# Reshaping an antibody against a Rieske domain protein

The target was a Rieske [2Fe-2S] iron-sulfur domain protein from Rhodopirellula. Its site spanned strands and loops that carried acidic, aromatic and small residues.

Target sequence: MSDSDSDPKPKRNLYPNELAEQNHSREPREDLPWHVAFDLSETDPGLAERLAANPDTESYVREALVGDRILAVIFHAGQWYAMDGICTHQGGPLAEGHVADGCVTCPWHGWQYELETGTQTTSRQPLQAVFPIRQNGTAIEVQLP

Starting antibody Fv: VH: QVQLKESGPGLVAPSQSLSITCTVSGFSLTDKAVNWVRQPPGKGLEWLGMIDRYGETDYNSALKSRLSISKDNSKSQVFLKMNSLHTDDTARYYCARDEQGSLGYWGQGTTLTVSS VL: DIQMTQSPASLSASVGETVTITCRASGNINIILAWYQQKQGKSPQLLVYYADILADGVPSRFSGSGSGTQYSLKINSLQPEDFGSYYCQHRDSMSITFGGGTKLEIK

Computed backbone of the complex, before any changes:
């Protein structure tokens, strides 16, 4: 892979009210296309098999750039989740977060969000955008309403 | 397997500049941030700065005017430059991989002595 | 800026003893705290992150605890290989701050 100039730099917009107005439903929509976030065959040899064999104990987190959106893509407790990768607090990288008990914790200040809803656990506000996600073969796909 | 290795000049005169290279393997610099930390002889750890996977940097505010961190993703190298060296900059310099809010993998460090 | 006060600065203990090292923050750091061990002449090694999660390969005699402004590293039943220096670490956004260190010496 050449110098980082071959990839577009993701937008790190720290305007929390714009992030809070984003989607909060994981229900697929028939009127929207599916976009590939990444392909499991390109990640780690054996990852797809490991997740399939140990769905209740394995977790996996990575960042994905879809268009100009940074996403946190998470496998936890047998399910895939897609969440805005930019923490609404101050822009921390949620894909570097700790995933446990149905939540992800941002590594910058410890803000924690429910994977199902994007609800910030302390304030109970649905601050973090979540998105429909599916596995299609080895491709992990999302919708961006 | 994840590895980081620092290489630098060893001995440098005051007022000159330092360049240290961190060569990484077992992971891509497009996936993980790297931090620089130094330790003067007999003293504690001092964070210098970091460069994230996108090339954005942050620095220890006390040293920011003299520091520059950059990288070359294709060569798996991270660079630390420090200008206007003083004898107080004598230390062991480490690079470390940033993960989950902390520094999970460290290089062995390279010693810099600033002396006339 | 959050200041980290680590105590004690030095500690003498015998093999088999239980010791506790403390890190106090000047303000709430919300469990964003790590602990490192550095043996003489070696690089630091991560022991604990998020206040109480052991890094891979760290023996269970180590444990972290705390919340808010007070955090501790406990070492049960000290072994000869546990002597060395210990550092806490806080993170605020991209910036990292280390505590002043605790030197743990054999009595």

The prefixes H: and L: mark the antibody's heavy and light chains, each numbered sequentially, and unprefixed residues belong to the target. At the start, the heavy chain faced E63 and E96, while the light chain covered H98 and the stretch from P107 to G110.

All structures and outcomes here came from computation, with no assay behind them. Each design was built on and compared with the best so far, called the reference.

## Design 1: H:R53K + H:Y54F + L:S93W

In CDR-H2, H:R53 formed salt bridges with E63 and E96, while H:Y54 touched P10 and hydrogen-bonded to E63. In CDR-L3, L:S93 lay against W108 and bonded to H109.

Carrying these changes, the antibody was predicted to bind far more weakly than the reference. It could not be placed reliably on the target, so no contacts explained the loss, although phenylalanine lacks tyrosine's hydrogen-bonding hydroxyl.

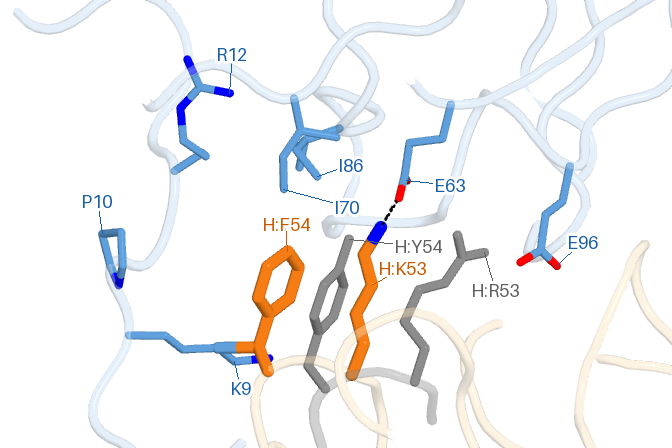
H:Y54F and H:R53K near P10, E63 and E96, with old side chains gray, new ones orange and target residues blue. In every panel, a dashed line is a polar contact in that particular model; the discussion ignores those that don't recur across predictions.

## Design 2: H:Q100S + L:N30A + L:Y50T

H:Q100 in CDR-H3 grazed E96 and P107, L:N30 in CDR-L1 hydrogen-bonded to the H109 backbone, and L:Y50 in CDR-L2 rested against H98 and P107.

In the model, these changes appeared to leave the antibody much worse at binding. Its position was uncertain. All three side chains shrank, plausibly giving up both packing and hydrogen bonding.

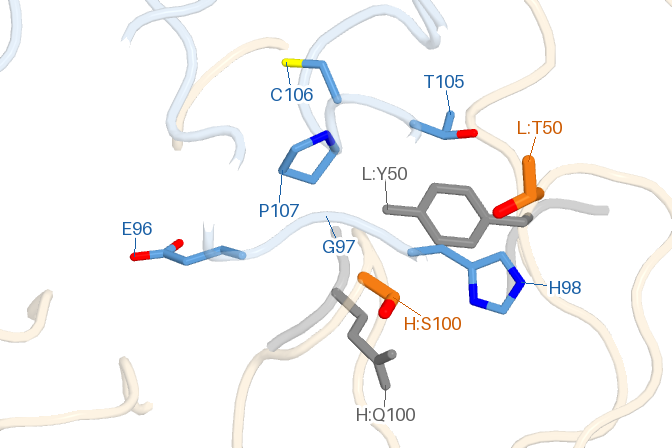
L:Y50T and H:Q100S beside E96, H98 and P107.

## Design 3: L:I32L + L:Y50W + L:I53H

L:I32 in CDR-L1 nestled against P107, H109 and G110. L:Y50 covered H98 and P107, and L:I53 also met H98.

Against the reference, this was predicted to be a far poorer binder. No dependable complex emerged. Altered branching and larger rings may have fitted this surface badly.

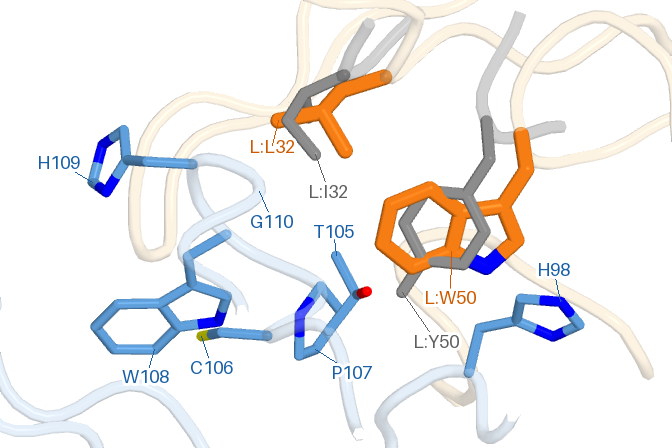
L:Y50W and L:I32L with H98 and the stretch from T105 to G110.

## Design 4: H:Y54Q + L:I53N + L:R91Y

H:Y54 contacted P10 and E63, L:I53 leaned on H98, and L:R91 in CDR-L3 brushed P107 and W108.

The modelled interaction suffered greatly. The binding geometry was unresolved, so lost packing from replacing a ring and a hydrocarbon with amides was only one possible cause.

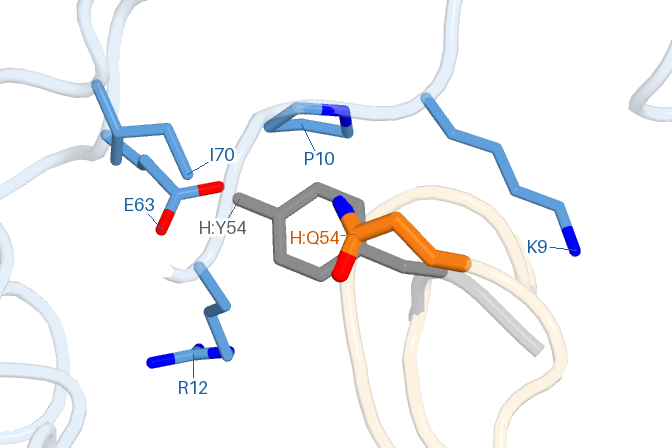
H:Y54Q, overlaid on the earlier design's pose, near P10 and E63.

## Design 5: H:Y54N + L:Y50R + L:S93G

These changes replaced the tyrosine at P10 and E63, the tyrosine over H98 and P107, and the serine at W108 and H109.

The variant was expected to bind much less tightly than the reference. With no trustworthy placement, the cause stayed open, though flexible, charged arginine may have been a poor substitute for a ring over proline.

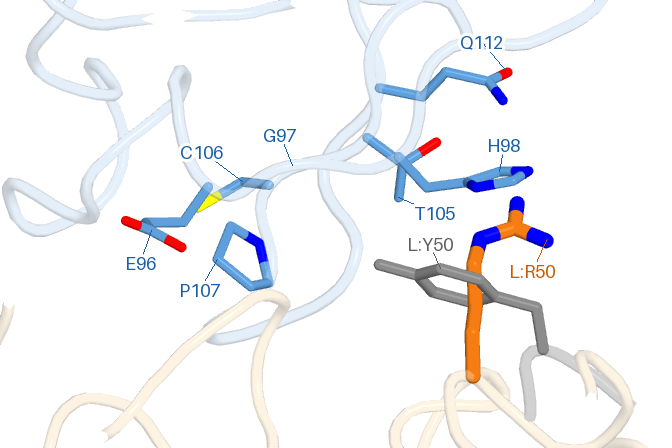
L:Y50R among E96, H98, T105 and P107.

## Design 6: H:R53L + H:E99S + L:Y50F

H:R53 paired with E63 and E96, H:E99 in CDR-H3 only skimmed E96, and L:Y50 sat on H98 and P107.

The predicted affinity came out ahead, and this design became the reference. H:S99 hydrogen-bonded to E96, probably also relieving repulsion between two glutamates. L:F50 kept the tyrosine's partners and reached G97 and T105. H:L53 lost the salt bridges and only grazed R12 and E63. The net gain did not show which changes had helped.

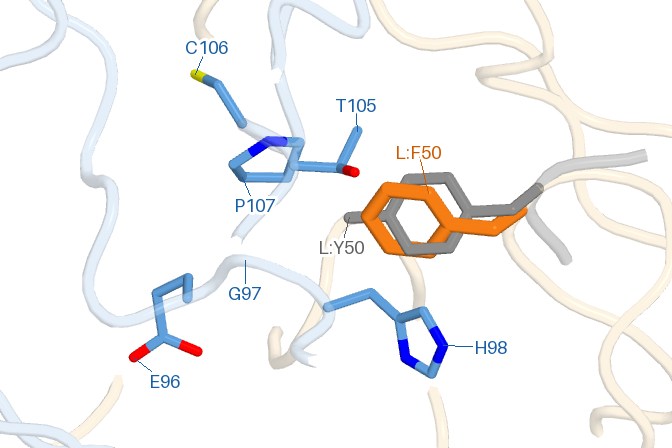
L:Y50F beside G97, H98, T105 and P107.

## Design 7: L:S93R

In the new reference, L:S93 lay against W108.

With arginine there, the computed interaction was far weaker. L:R93 hydrogen-bonded to Q90 and touched W108 and H109, but the antibody shifted. H:S99 and the H:Q100 backbone lost their bonds to E96, as did L:N30 to the G110 backbone. The long side chain probably gained its local contacts by displacing the wider interface.

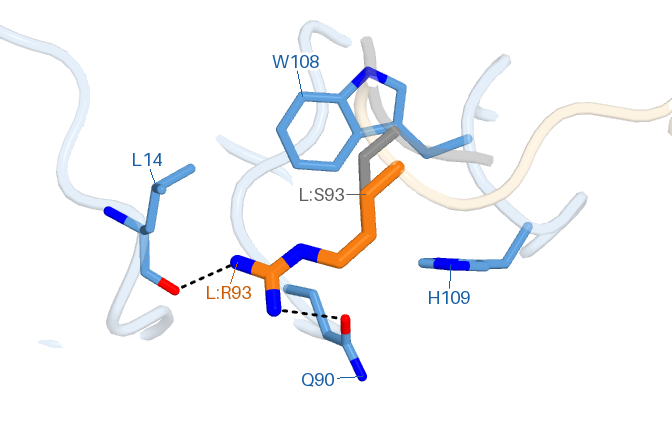
L:S93R near Q90, W108 and H109.

## Design 8: H:L53R

H:L53 made only glancing contact with R12 and E63. This change restored the starting arginine.

In the model, the antibody appeared better at binding, and this design became the reference. H:R53 lay along E63 and formed a salt bridge with it, suggesting that reach and positive charge suited this spot. Design 6 had apparently improved despite its leucine: a favorable combination can hide a costly change.

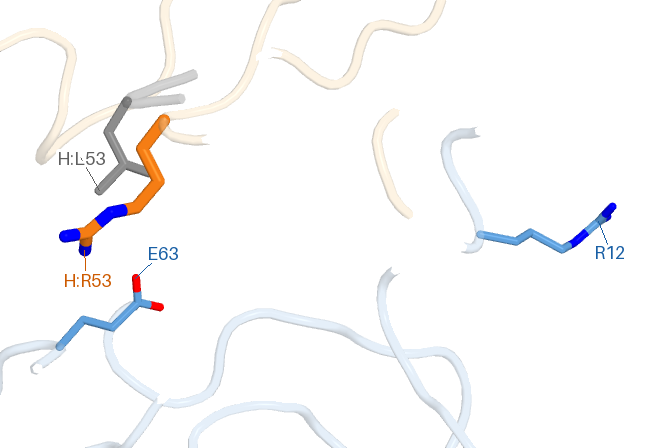
H:L53R beside R12 and E63.

## Design 9: L:I32S

L:I32 fitted against P107, W108, H109 and G110.

Serine was predicted to make a much poorer binder than the reference. It hydrogen-bonded to the W108 backbone, but the packing disappeared, along with the bond from L:N30 to the G110 backbone. A small polar group seemingly could not replace isoleucine's nonpolar bulk.

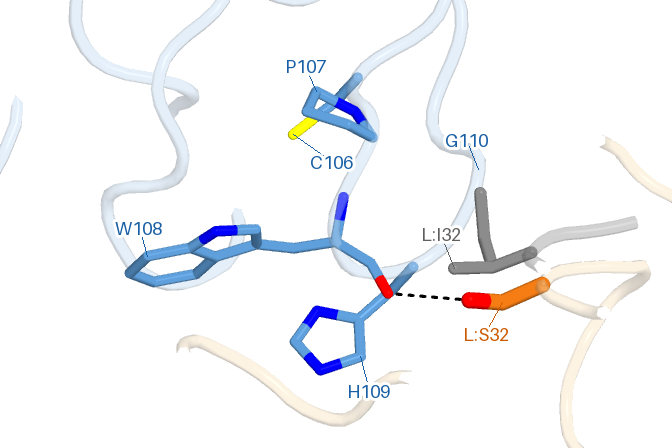
L:I32S at P107, W108, H109 and G110.

## Design 10: H:K32M + H:T57I + H:D58N

H:K32 in CDR-H1 formed a salt bridge with E96. H:T57 and H:D58 in CDR-H2 had no consistent target contact.

The predicted interaction suffered badly. None of the new residues engaged the target steadily, and L:F50 lost touch with T105. Removing the charge opposite E96 was the likeliest cause, though that change was never tried alone.

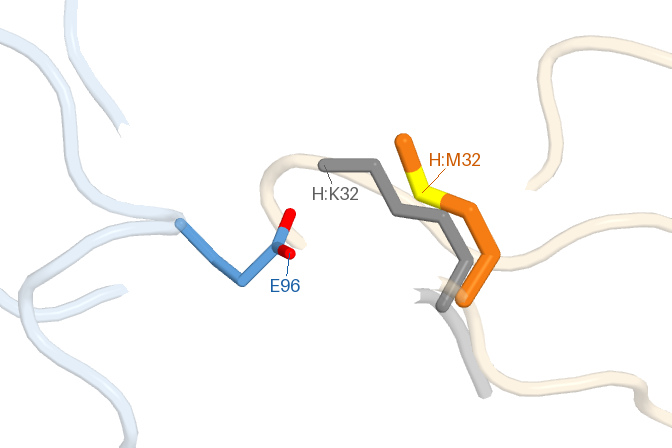
H:K32M near E96.

## Design 11: L:F50Y

L:F50 covered G97, H98, T105, C106 and P107. This change put back the starting hydroxyl.

The variant was computed to bind less tightly than the reference. L:Y50 hydrogen-bonded to the E96 backbone, but its packing narrowed to H98 and P107, and L:I32 lost contact with W108. This isolated phenylalanine's advantage, which probably came from settling more closely without the hydroxyl.

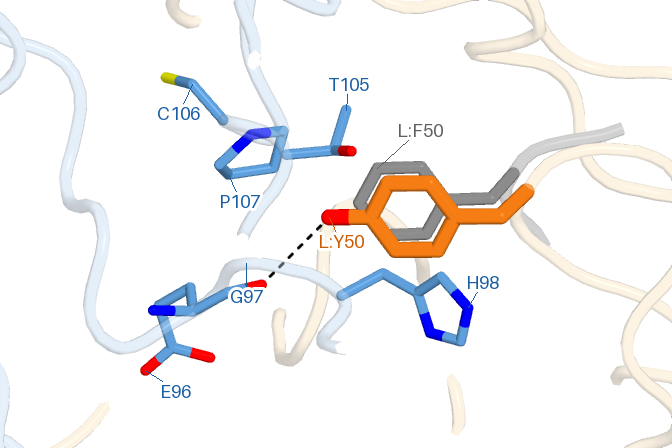
L:F50Y with E96 to H98 and T105 to P107.

## Design 12: H:R53F + H:Y54L + L:N30D

H:R53 and H:Y54 both engaged E63, while L:N30 hydrogen-bonded to the backbone of H109 and G110.

The predicted affinity came out far behind, and the complex was too uncertain to interpret. Chemically, neither nonpolar replacement could pair with E63, and aspartate lacks asparagine's side-chain hydrogen-bond donor.

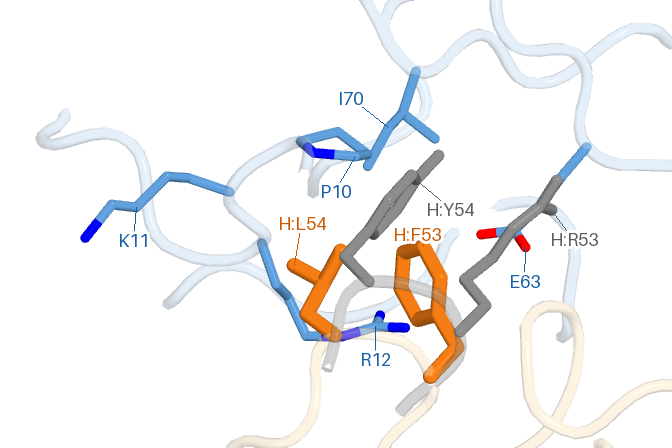
H:Y54L and H:R53F near P10, R12 and E63.

## Design 13: L:S93N

L:S93 touched W108 and hydrogen-bonded to H109 through both side chain and backbone.

Carrying asparagine, the antibody roughly matched the reference in predicted binding, and the change was not kept. L:N93 still touched W108, bonded to it through its own backbone, and hydrogen-bonded to Q90 and H109. It was apparently compact enough to fit where arginine had not, but new polar contacts may only have repaid the cost of shedding water.

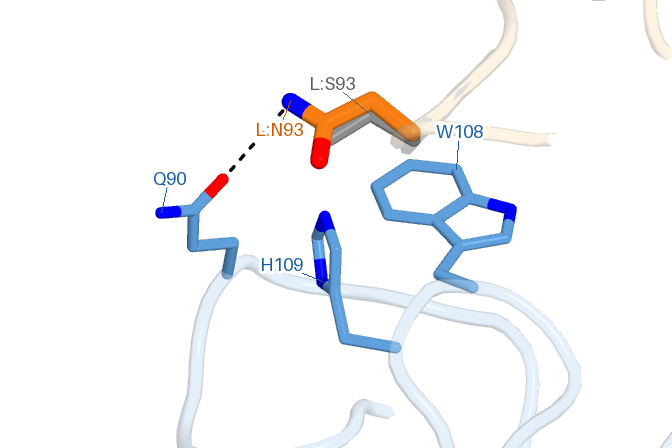
L:S93N beside Q90, W108 and H109.

## Design 14: H:Y54P + H:S99N + L:I32Q

H:Y54 hydrogen-bonded to E63, H:S99 bonded to E96, and L:I32 lined the stretch from P107 to G110.

In the model, these changes appeared to leave binding far worse. No reliable arrangement was found. Proline may have distorted CDR-H2, or glutamine may have spoiled the packing, but their effects could not be separated.

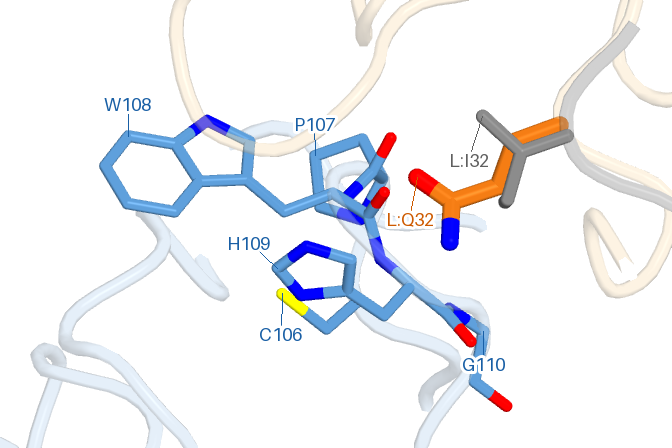
L:I32Q, overlaid on the earlier design's pose, near P107 to G110.

## The best design

Design 8, carrying H:E99S + L:Y50F relative to the start, was the best overall and was predicted to bind far better than the starting antibody.

Final sequence: VH: QVQLKESGPGLVAPSQSLSITCTVSGFSLTDKAVNWVRQPPGKGLEWLGMIDRYGETDYNSALKSRLSISKDNSKSQVFLKMNSLHTDDTARYYCARDSQGSLGYWGQGTTLTVSS VL: DIQMTQSPASLSASVGETVTITCRASGNINIILAWYQQKQGKSPQLLVYFADILADGVPSRFSGSGSGTQYSLKINSLQPEDFGSYYCQHRDSMSITFGGGTKLEIK

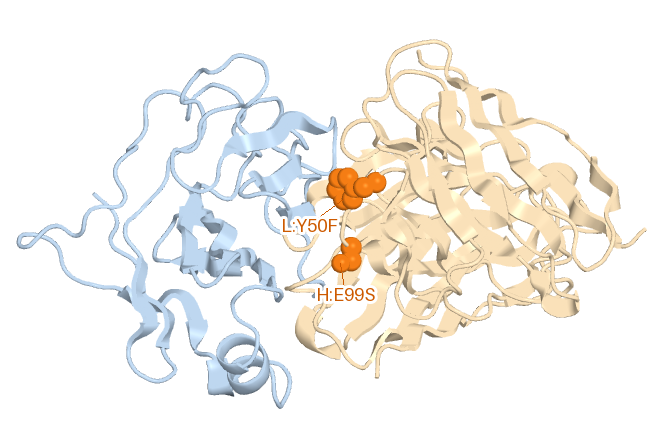
The final complex, with the target pale blue, the antibody pale orange, and the H:E99S and L:Y50F side chains as orange spheres.

## What this target wants from a binder

At the acidic residues, the predictions favored positive charges and hydrogen-bond donors: H:R53 and H:Y54 at E63, and H:K32 and H:S99 at E96. Of these, only H:R53 was supported by a single change.

Over H98 and T105 to G110, they favored closely fitting nonpolar side chains, with L:F50 preferred to tyrosine and L:I32 to serine. L:I53 and L:M94 added packing, and L:N30 and L:D92 added hydrogen bonds, though none of these was tested alone. Beside W108 and H109, a compact polar residue suited the site, whether L:S93 or L:N93.

The predictions argued against stripping charge opposite the glutamates, putting a long side chain in place of L:S93, and trading broad packing for a new hydrogen bond.